# Designing an antibody Fv against a Carnobacterium NAD(P)-binding domain-containing protein

Target sequence: MRIGIIGATGRAGSRIVAEALVRGYLVVPLVRNAHKLKEQNWEVVEKDLFDLSYTDLAGLDVVVDAFKPSQGREELHQKSIEHLITLLEGHNKPRLIIVGGSGSLIVDRQTGIRLSETEDFPHSSKPTAYHMGKSLELLLAAKELNWIYISPSKHFIPDGIRIGSYQLGTDFLLTNHLGQSEISYADYAIALVDEIENRAFENRRINCCSK

Starting Fv, numbered sequentially along each chain: VH: EVQLVQSGAEVKKPGASVKVSCKASGYTFTDYSIYWVRQAPGQGLEWIGEIDPKTGRTNFNEKFKSRATLTVDTSTSTAYLELSSLRSEDTAVYYCARISALGYWGQGTLVTVSS VL: DIQMTQSPSSLSASVGDRVTITCKASQNVYSYLAWFQQKPGKAPKGLIYSASRLQSGVPSRFSGSGSGTDFTLTISSLQPEDFATYYCQQYSSLPLTFGQGTKVEIK

The predicted pose of the binder on its target:
């Protein structure tokens, strides 16, 4: 199994790299700056995401998109997905897996209100939620593409403890037994790599939350 | 059915305080923030602030921040707005609302400030 | 503060007319925009949220469109119960702000 990871040196990407390596998978970082990679012999594609071509990806079984744009450049969440769809549409491989946002998860079944539309959603997070929601819409409209979009919980905790367990859902916000919607980056990475192995879902958004 | 029922009209003198109540029913009170909005006679709508009943966290329009206090009583599913140091320009109908986008509003409470 | 400017301030229309009201934000509010209806002596009633999503129980003759800074509320065939004042409201950033209102009157 050959897994390309965009944003491999970022917070989420590095946890996904670590989990994939522990399971014995070959990881190919897709990074702008290879100097940020820790000492070891990497098979690396050193390119900006927007300079990637299908030839760069054709030898991979899976491409994980953990790209995170700079503050104030939130539209790049949407533009990066447009680019990846253009590259991969019409091809059997690689499967595209997106580190998604939680803002488009439904919090009220009767109204269909999304998390980013609630009054207590941080205003500073609304631009990101908007563009990551648009990315999901683009994926839902795409034809001849093999993709999964994995939303974290409401609280996505960078330095949270690796517990090794989680629950899965699709479009509705999940809460754990304490009534909290949260997951660590480490457990999110476990859920993502589990989906690489299990192939339990096809061309849809899923989400994960601590138990 | 979602309902927000507010306390009755109040007449106050300048410099006094008023406390308006908003009793919620038909939903889980702690799941949604409560908004406070006012409307002066013949005027448009003005946001005062909001409170998250689960955490007690508040956000205020800066115009009111020094004079407004928002609280909740989760045991009675009731939100409160207290506005102090009243002036004649505070004469308005005061509304509570759940989720500003969805339009679940209380019936309004007229507060008249006159000398 | 994000200023919300509605046009027109008032309009006269007949039953069956198509009515269009615009709302312009001074800054990008993405799609975090709501529309409300208010009748004299009554509390506002929600119509549209997220720029274009119709609230439950609101007749399908109401529709919303737009994103960014320019938004439109449309009533496709005006009914007698639709004579009211309409407000837009942004909820992208604090403080939350409303348009000045558009009064729809019978011709």
């Amino acid at each position: 199994m050959r897994i390309g990871i965009i944003g491999a040196t970022g917070r989420a990407g590095s946890r996904i790299v670590a989990e994939a390596l522990v399971r014995g998978y070959l990881v190919v970082p897709l990074v702008r700056n290879a100097h940020k990679l820790k000492e070891q012999n990497w098979e690396v594609v050193e390119k900006d995401l927007f300079d990637l071509s299908y030839t760069d990806l054709a030898g991979l079984d899976v491409v994980v998109d953990a790209f995170k744009p700079s503050q104030g450049r939130e539209e790049l969440h949407q533009k990066s997905i447009e680019h990846l769809i253009t590259l991969l549409e019409g091809h059997n491989k690689p499967r595209l897996i997106i580190v998604g946002g939680s803002g488009s998860l439904i919090v009220d079944r009767q109204t269909g209100i999304r998390l980013s539309e609630t009054e207590d959603f941080p205003h500073s997070s609304k631009p990101t939620a908007y563009h990551m929601g648009k990315s999901l819409e683009l994926l839902l409209a795409a034809k001849e593409l093999n993709w999964i979009y994995i939303s974290p919980s409401k609280h996505f905790i960078p330095d949270g403890i690796r517990i090794g367990s989680y629950q899965l859902g699709t479009d509705f916000l999940l809460t754990n037994h304490l009534g909290q919607s949260e997951i660590s980056y480490a457990d999110y990475a476990i859920a993502l790599v589990d989906e690489i192995e299990n192939r339990a879902f096809e061309n849809r958004r899923i989400n994960c939350c601590s138990k | 059915e979602v309902q927000l029922v507010q306390s009755g009209a109040e007449v106050k003198k300048p410099g006094a305080s008023v406390k308006v109540s908003c009793k919620a029913s038909g939903y889980t009170f702690t799941d949604y923030s409560i908004y406070w909005v006012r409307q002066a006679p013949g005027q448009g709508l003005e946001w005062i602030g909001e409170i998250d009943p689960k955490t007690g966290r508040t956000n205020f329009n800066e115009k009111f921040k020094s004079r407004a206090t928002l609280t909740v009583d989760t045991s009675t599913s009731t939100a409160y707005l207290e506005l102090s140091s009243l002036r004649s320009e505070d004469t308005a109908v005061y509304y509570c609302a759940r989720i500003s986008a969805l339009g679940y509003w209380g019936q309004g409470t007229l507060v008249t400030v006159s000398s | 503060d994000i200023q919300m400017t509605q046009s027109p301030s008032s309009l006269s229309a007949s039953v069956g007319d198509r009515v269009t009201i615009t709302c312009k934000a001074s800054q990008n509010v993405y799609s975090y925009l709501a529309w409300f209806q208010q009748k004299p002596g009554k509390a506002p009633k929600g119509l549209i949220y997220s720029a274009s999503r119709l609230q439950s129980g609101v007749p399908s003759r109401f529709s919303g469109s737009g994103s960014g800074t320019d938004f439109t509320l449309t009533i496709s065939s005006l009914q007698p119960e639709d004579f009211a004042t309409y407000y837009c409201q942004q909820y992208s950033s604090l403080p939350l702000t409303f348009g000045q209102g558009t009064k729809v009157e019978i011709k």

All structures and binding effects here come from computation rather than experiment.

## The CDR loops of both chains

Problem: The starting Fv, our parent sequence, has no reliable pose, so its contacts are unknown. What follows from swapping heavy Ile99 to Lys and light Ser92 to Asp?

Solution: The mutant is predicted to weaken binding. Its pose is also uncertain, so neither new charge can be linked to a partner.

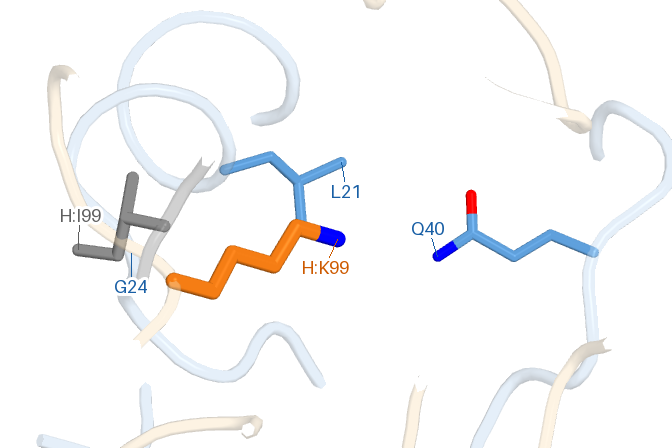
Heavy Ile99 to Lys in an overlay near target Leu21, Gly24 and Gln40, with the old side chain gray, the new orange and the target blue. Only one of the repeated predictions is pictured each time, with dashes for its possible hydrogen bonds; a bond that most other predictions lack is treated as absent in the text.

Problem: What about heavy Asp52 to Asn with light Tyr30 to Ala?

Solution: Removing this charge and ring together is predicted to be damaging. No dependable pose emerges to explain why.

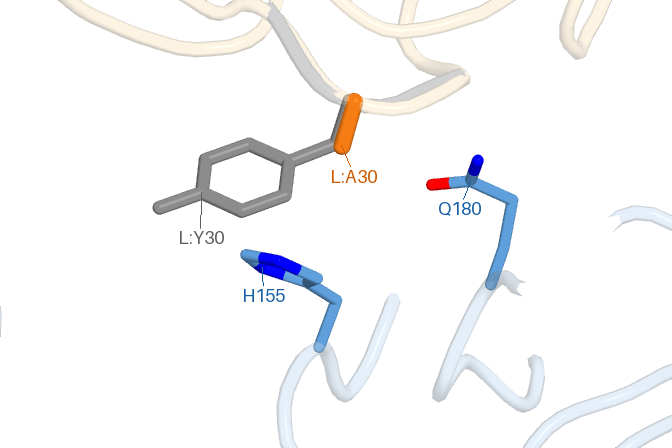
Light Tyr30 to Ala, overlaid near target His155 and Gln180.

Problem: How does the parent take two acidic swaps, heavy Ser100 to Asp and light Tyr91 to Asp?

Solution: They are predicted to weaken binding, and the Fv's placement stays unresolved.

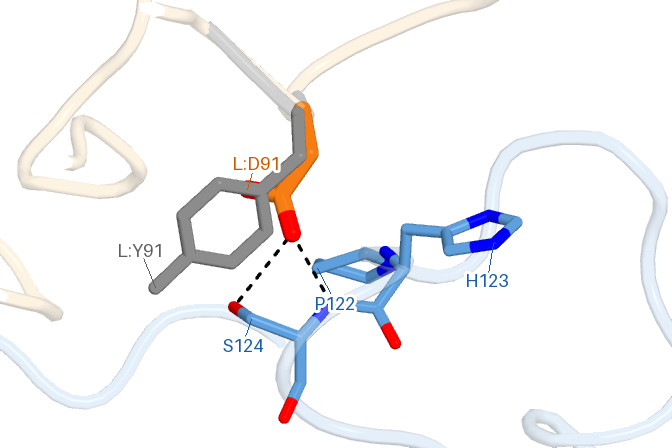
Light Tyr91 to Asp, overlaid near target Pro122, His123 and Ser124.

Problem: What does heavy Ala101 to Met, in CDR-H3, do alone?

Solution: The longer side chain is predicted to be damaging here, with no trustworthy contacts to interpret.

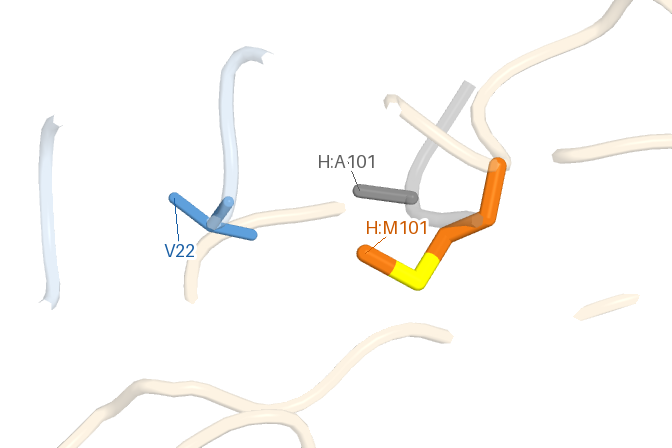
Heavy Ala101 to Met, overlaid near target Val22.

Problem: How does heavy Ser33 to Gly fare with light Ser31 to Tyr?

Solution: This pair is predicted to weaken binding. The pose remains doubtful, and the two effects cannot be separated.

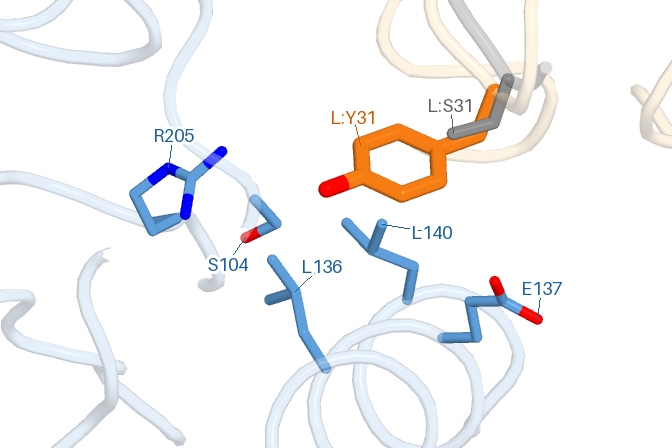
Light Ser31 to Tyr, overlaid near target Leu136, Glu137 and Leu140.

Problem: What if heavy Ser33 goes to Leu and heavy Ser100 to Gly?

Solution: Replacing both serines is predicted to be damaging, again without a settled pose.

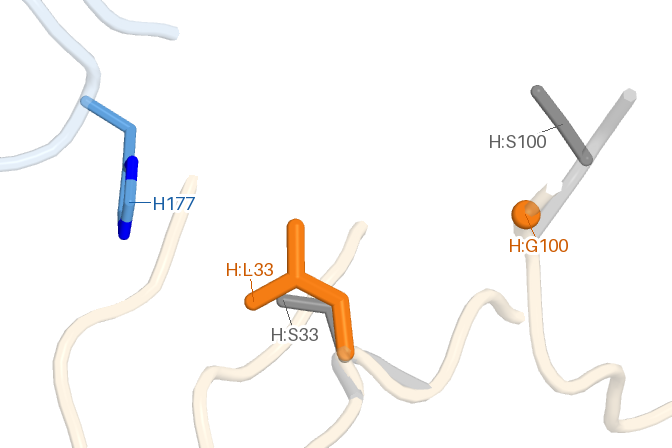
Heavy Ser33 to Leu and Ser100 to Gly, overlaid near target His177.

## CDR-H3 and CDR-L3

Problem: What is the effect of heavy Ile99 to Asn?

Solution: The polar replacement is predicted to weaken binding, and no contact can be assigned with confidence. The parent sequence is still the starting Fv.

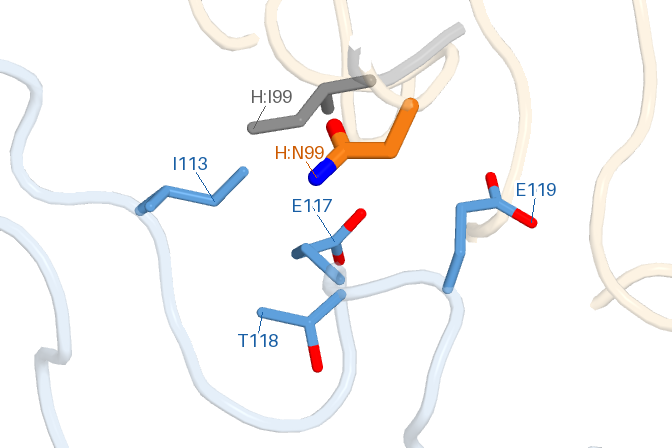
Heavy Ile99 to Asn, with target Ile113, Glu117, Thr118 and Glu119.

Problem: What happens when heavy Ala101 to Met accompanies light Ser92 to Met, neither old residue having a known partner?

Solution: The pair is predicted to strengthen binding and becomes the parent sequence. A credible pose appears, with heavy Met101 against target Ile113. Light Met92 rests on target Lys126 and Pro127, and its backbone hydrogen-bonds to His123. Methionine's flexible, nonpolar chain plausibly suits the proline ring and lysine stem. Since heavy Met101 alone was unfavorable, light Met92 seems necessary, though it may need its partner.

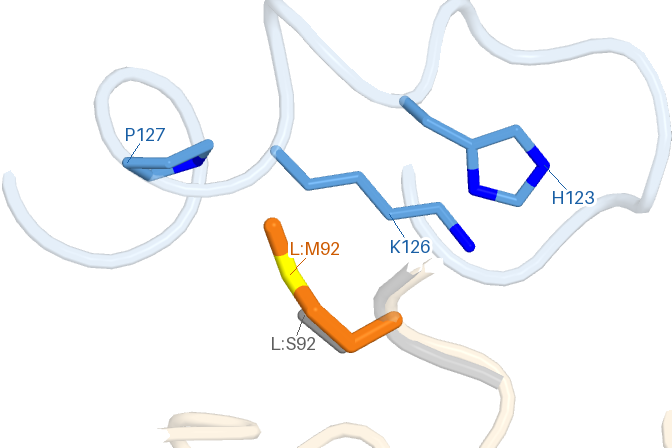
Light Ser92 to Met, with target His123, Lys126 and Pro127.

Problem: Heavy Ile99 leans on target Glu119, while heavy Gly103 has no lasting contact. What comes of Ile99 to Gly with Gly103 to Leu?

Solution: The mutant is predicted to be advantageous, and both swaps are kept. Gly99 only grazes Glu119 and Leu103 has no regular partner, but the Fv shifts. Heavy Arg98 now forms a salt bridge with target Glu119, heavy Tyr32 lies against that glutamate, and heavy Tyr35 hydrogen-bonds to target His123.

Lost are the hydrogen bonds from heavy Ser33 to target Glu119 and from light Tyr32 to the target Lys126 backbone, along with light Ser31's contact with target Tyr130. The new charge pairing may outweigh these losses.

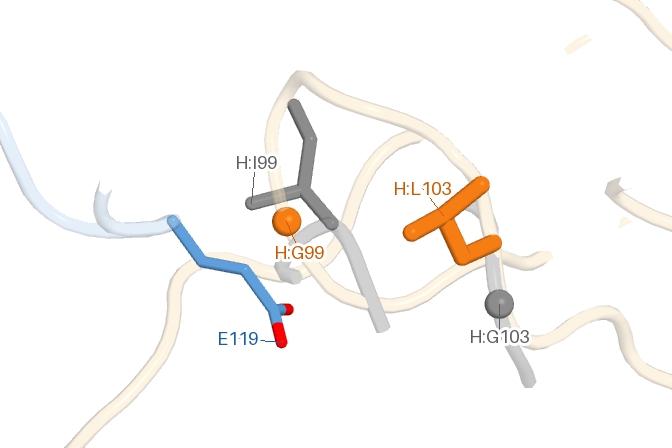
Heavy Ile99 to Gly and Gly103 to Leu, overlaid near target Glu119.

## The light-chain loops

Problem: Light Tyr32 hydrogen-bonds to the backbone of target Ser116 and touches Lys126, while light Met92 sits on target Pro127. How do Tyr32 to Trp and Met92 to Ser fare together?

Solution: They are predicted to weaken binding sharply, and the pose becomes unreliable. Serine may be too short to cover the proline, but this mutant alone cannot assign blame.

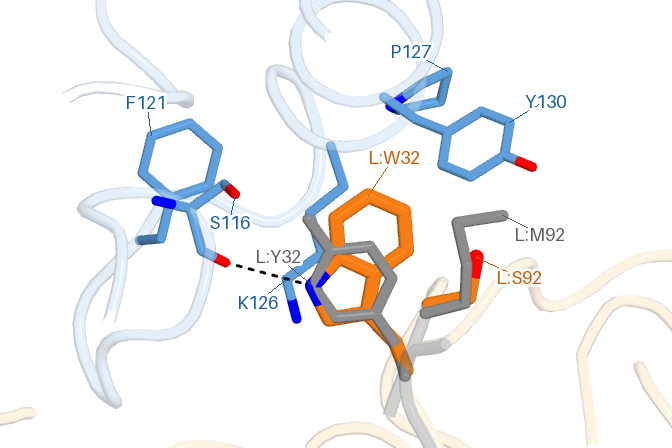
Light Tyr32 to Trp and Met92 to Ser, with target Ser116, Lys126, Pro127 and Tyr130.

Problem: Light Tyr30 lies across target Pro127, Tyr130 and His131, hydrogen-bonding to the histidine. Light Arg53 forms a salt bridge with target Glu117, hydrogen-bonds to the Thr111 backbone and touches Ile113, though it sits near the like charge of Arg114. What follows from Tyr30 to Phe with Arg53 to Asn?

Solution: This mutant is predicted to be severely damaging and has no dependable pose. Phenylalanine lacks the hydroxyl, and asparagine lacks arginine's charge and reach. Either loss could be responsible.

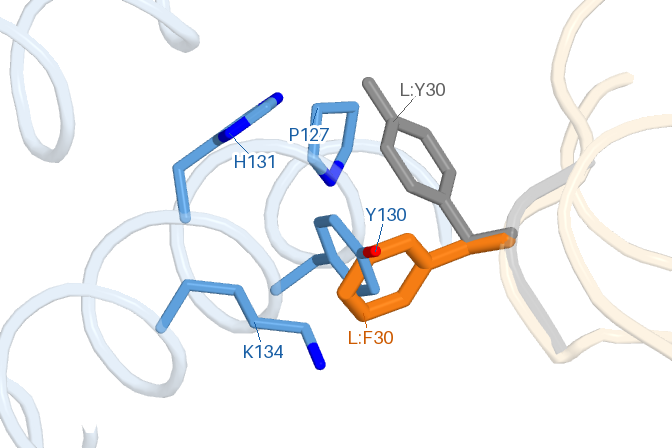
Light Tyr30 to Phe on the parent's pose, with target Pro127, Tyr130, His131 and Lys134.

Problem: Light Tyr91 hydrogen-bonds through its backbone to target His123 and Lys126. What does Tyr91 to Trp do?

Solution: It is predicted to weaken binding greatly, leaving the pose uncertain. The contacts do not explain this, since tryptophan has the same backbone. Its bulk might displace the loop.

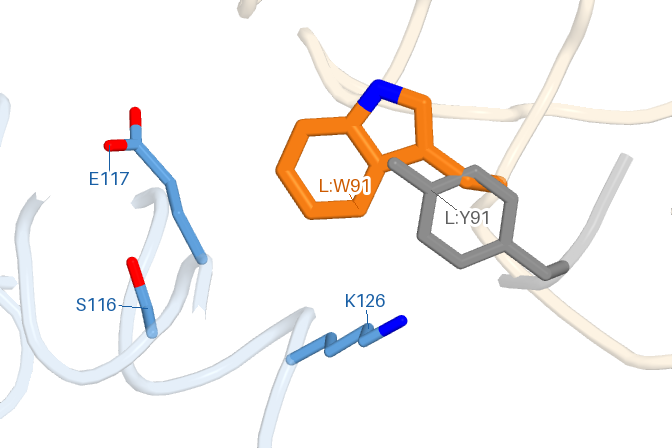
Light Tyr91 to Trp, with target Ser116, Glu117 and Lys126.

## CDR-H3 and the CDR1 loops

Problem: Heavy Gly99 just brushes target Glu119. What if Gly99 goes back to Ile while heavy Leu103 stays?

Solution: The reversal is predicted to be damaging, so glycine remains. Ile99 presses on Glu119 and the Fv moves. Heavy Met101 regains target Ile113 and heavy Tyr35 meets Glu119, but heavy Glu50 also approaches that like charge. The heavy Arg98 salt bridge disappears, as do heavy Tyr32's contact with Glu119 and heavy Tyr35's hydrogen bond to target His123. Glycine probably leaves room for the better charge arrangement.

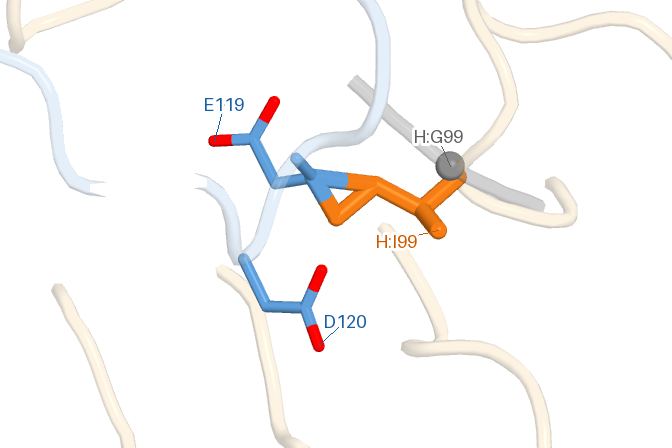
Heavy Gly99 to Ile, overlaid near target Glu119 and Asp120.

Problem: Light Tyr32 still contacts the target's Ser116 backbone and Lys126. What does Tyr32 to Trp do alone?

Solution: The swap is predicted to strengthen binding and enters the parent sequence. Trp32 keeps a hydrogen bond to the Ser116 backbone while covering Ser116, Lys126 and Tyr130. Its broader ring probably fills this space better and still offers a donor. That points to the loss of light Met92 as the trouble in the earlier Trp32 mutant.

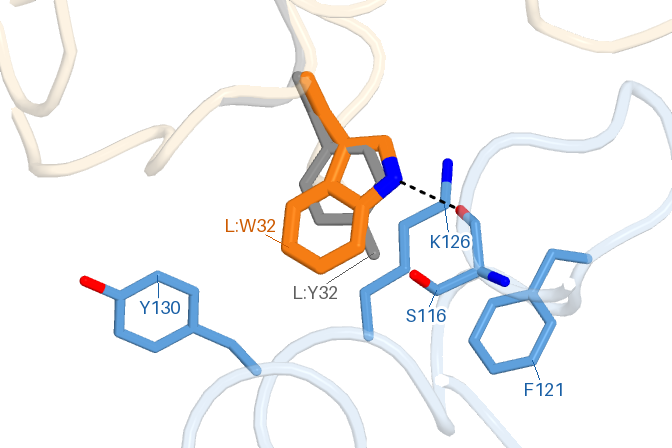
Light Tyr32 to Trp, with target Ser116, Phe121, Lys126 and Tyr130.

Problem: Light Tyr30 now rests on target Tyr130 and His131, retaining its hydrogen bond to His131. How does Tyr30 to Met fare?

Solution: It is predicted to be highly damaging, and the pose can no longer be trusted. Methionine offers neither ring nor hydroxyl. The earlier Phe30 mutant, which carried a second swap, also lacked the hydroxyl, so that group may matter.

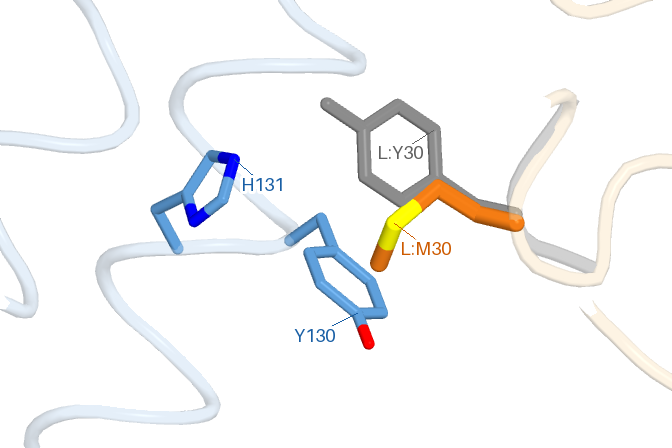
Light Tyr30 to Met on the parent's pose, with target Tyr130 and His131.

Problem: Heavy Tyr32 touches target Glu119, and light Ser31 has no consistent partner. What results from heavy Tyr32 to Thr with light Ser31 to Tyr?

Solution: The pair is predicted to be advantageous and is carried forward. Heavy Thr32 still touches Glu119. Light Tyr31 reaches target Arg114, Glu117 and Tyr130 and hydrogen-bonds to Ser116, while light Ser50 gains packing and a hydrogen bond with Glu117. The added ring is a plausible source of the gain, although neither swap is isolated. Tyr31 also appeared in an unfavorable mutant of the starting Fv, so its value may depend on its surroundings.

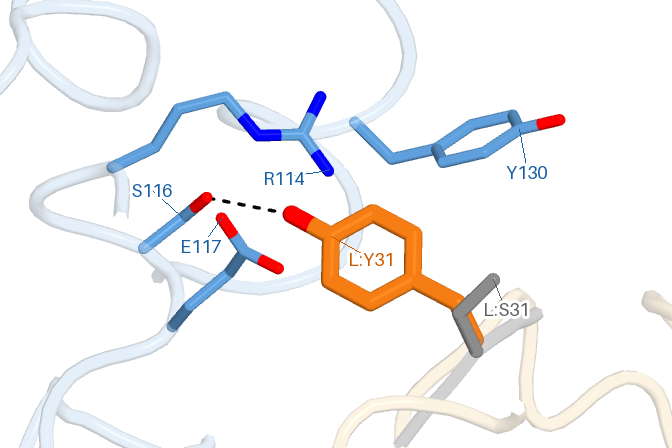
Light Ser31 to Tyr, with target Arg114, Ser116, Glu117 and Tyr130.

## What the target wants

The last mutant is the best overall, with a confidently modelled interface and much stronger predicted binding than the start. It carries heavy Thr32, Gly99, Met101 and Leu103, and light Tyr31, Trp32 and Met92.

Final Fv: VH: EVQLVQSGAEVKKPGASVKVSCKASGYTFTDTSIYWVRQAPGQGLEWIGEIDPKTGRTNFNEKFKSRATLTVDTSTSTAYLELSSLRSEDTAVYYCARGSMLLYWGQGTLVTVSS VL: DIQMTQSPSSLSASVGDRVTITCKASQNVYYWLAWFQQKPGKAPKGLIYSASRLQSGVPSRFSGSGSGTDFTLTISSLQPEDFATYYCQQYMSLPLTFGQGTKVEIK

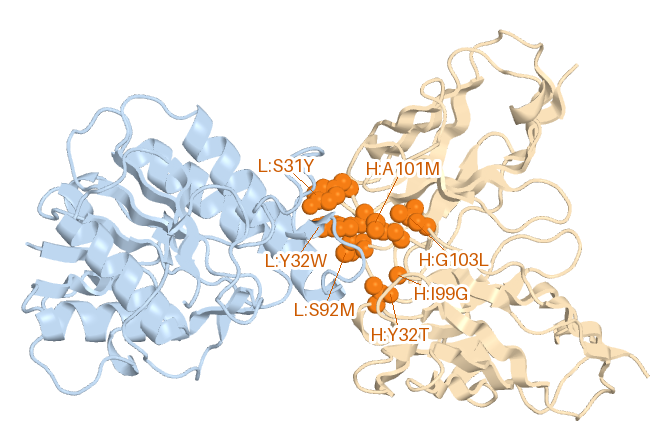
The final complex, with the target pale blue, the binder pale orange and the changed side chains as orange spheres.

The predictions favor a binder that covers the target from Thr111 to His131. On the helical stretch around target Lys126, Pro127, Tyr130 and His131, they favor aromatic side chains that also hydrogen-bond: light Tyr30 for His131, and light Tyr31 and Trp32 for Ser116 and Tyr130. A long nonpolar residue, light Met92, suits Pro127. Target His123 takes hydrogen bonds from heavy Tyr35 and the light Tyr91 backbone, with light Leu94 alongside.

The target's glutamates pair with arginines, Glu117 with light Arg53 and Glu119 with heavy Arg98. Glycine at heavy 99 appears to allow the latter pairing, and heavy Thr32 and Met101 also lie against Glu119.

The predictions argue against restoring isoleucine at heavy 99, bringing an acid near target Glu119, shortening light Met92 to serine, enlarging light Tyr91 to tryptophan, or giving up the ring and hydroxyl of light Tyr30.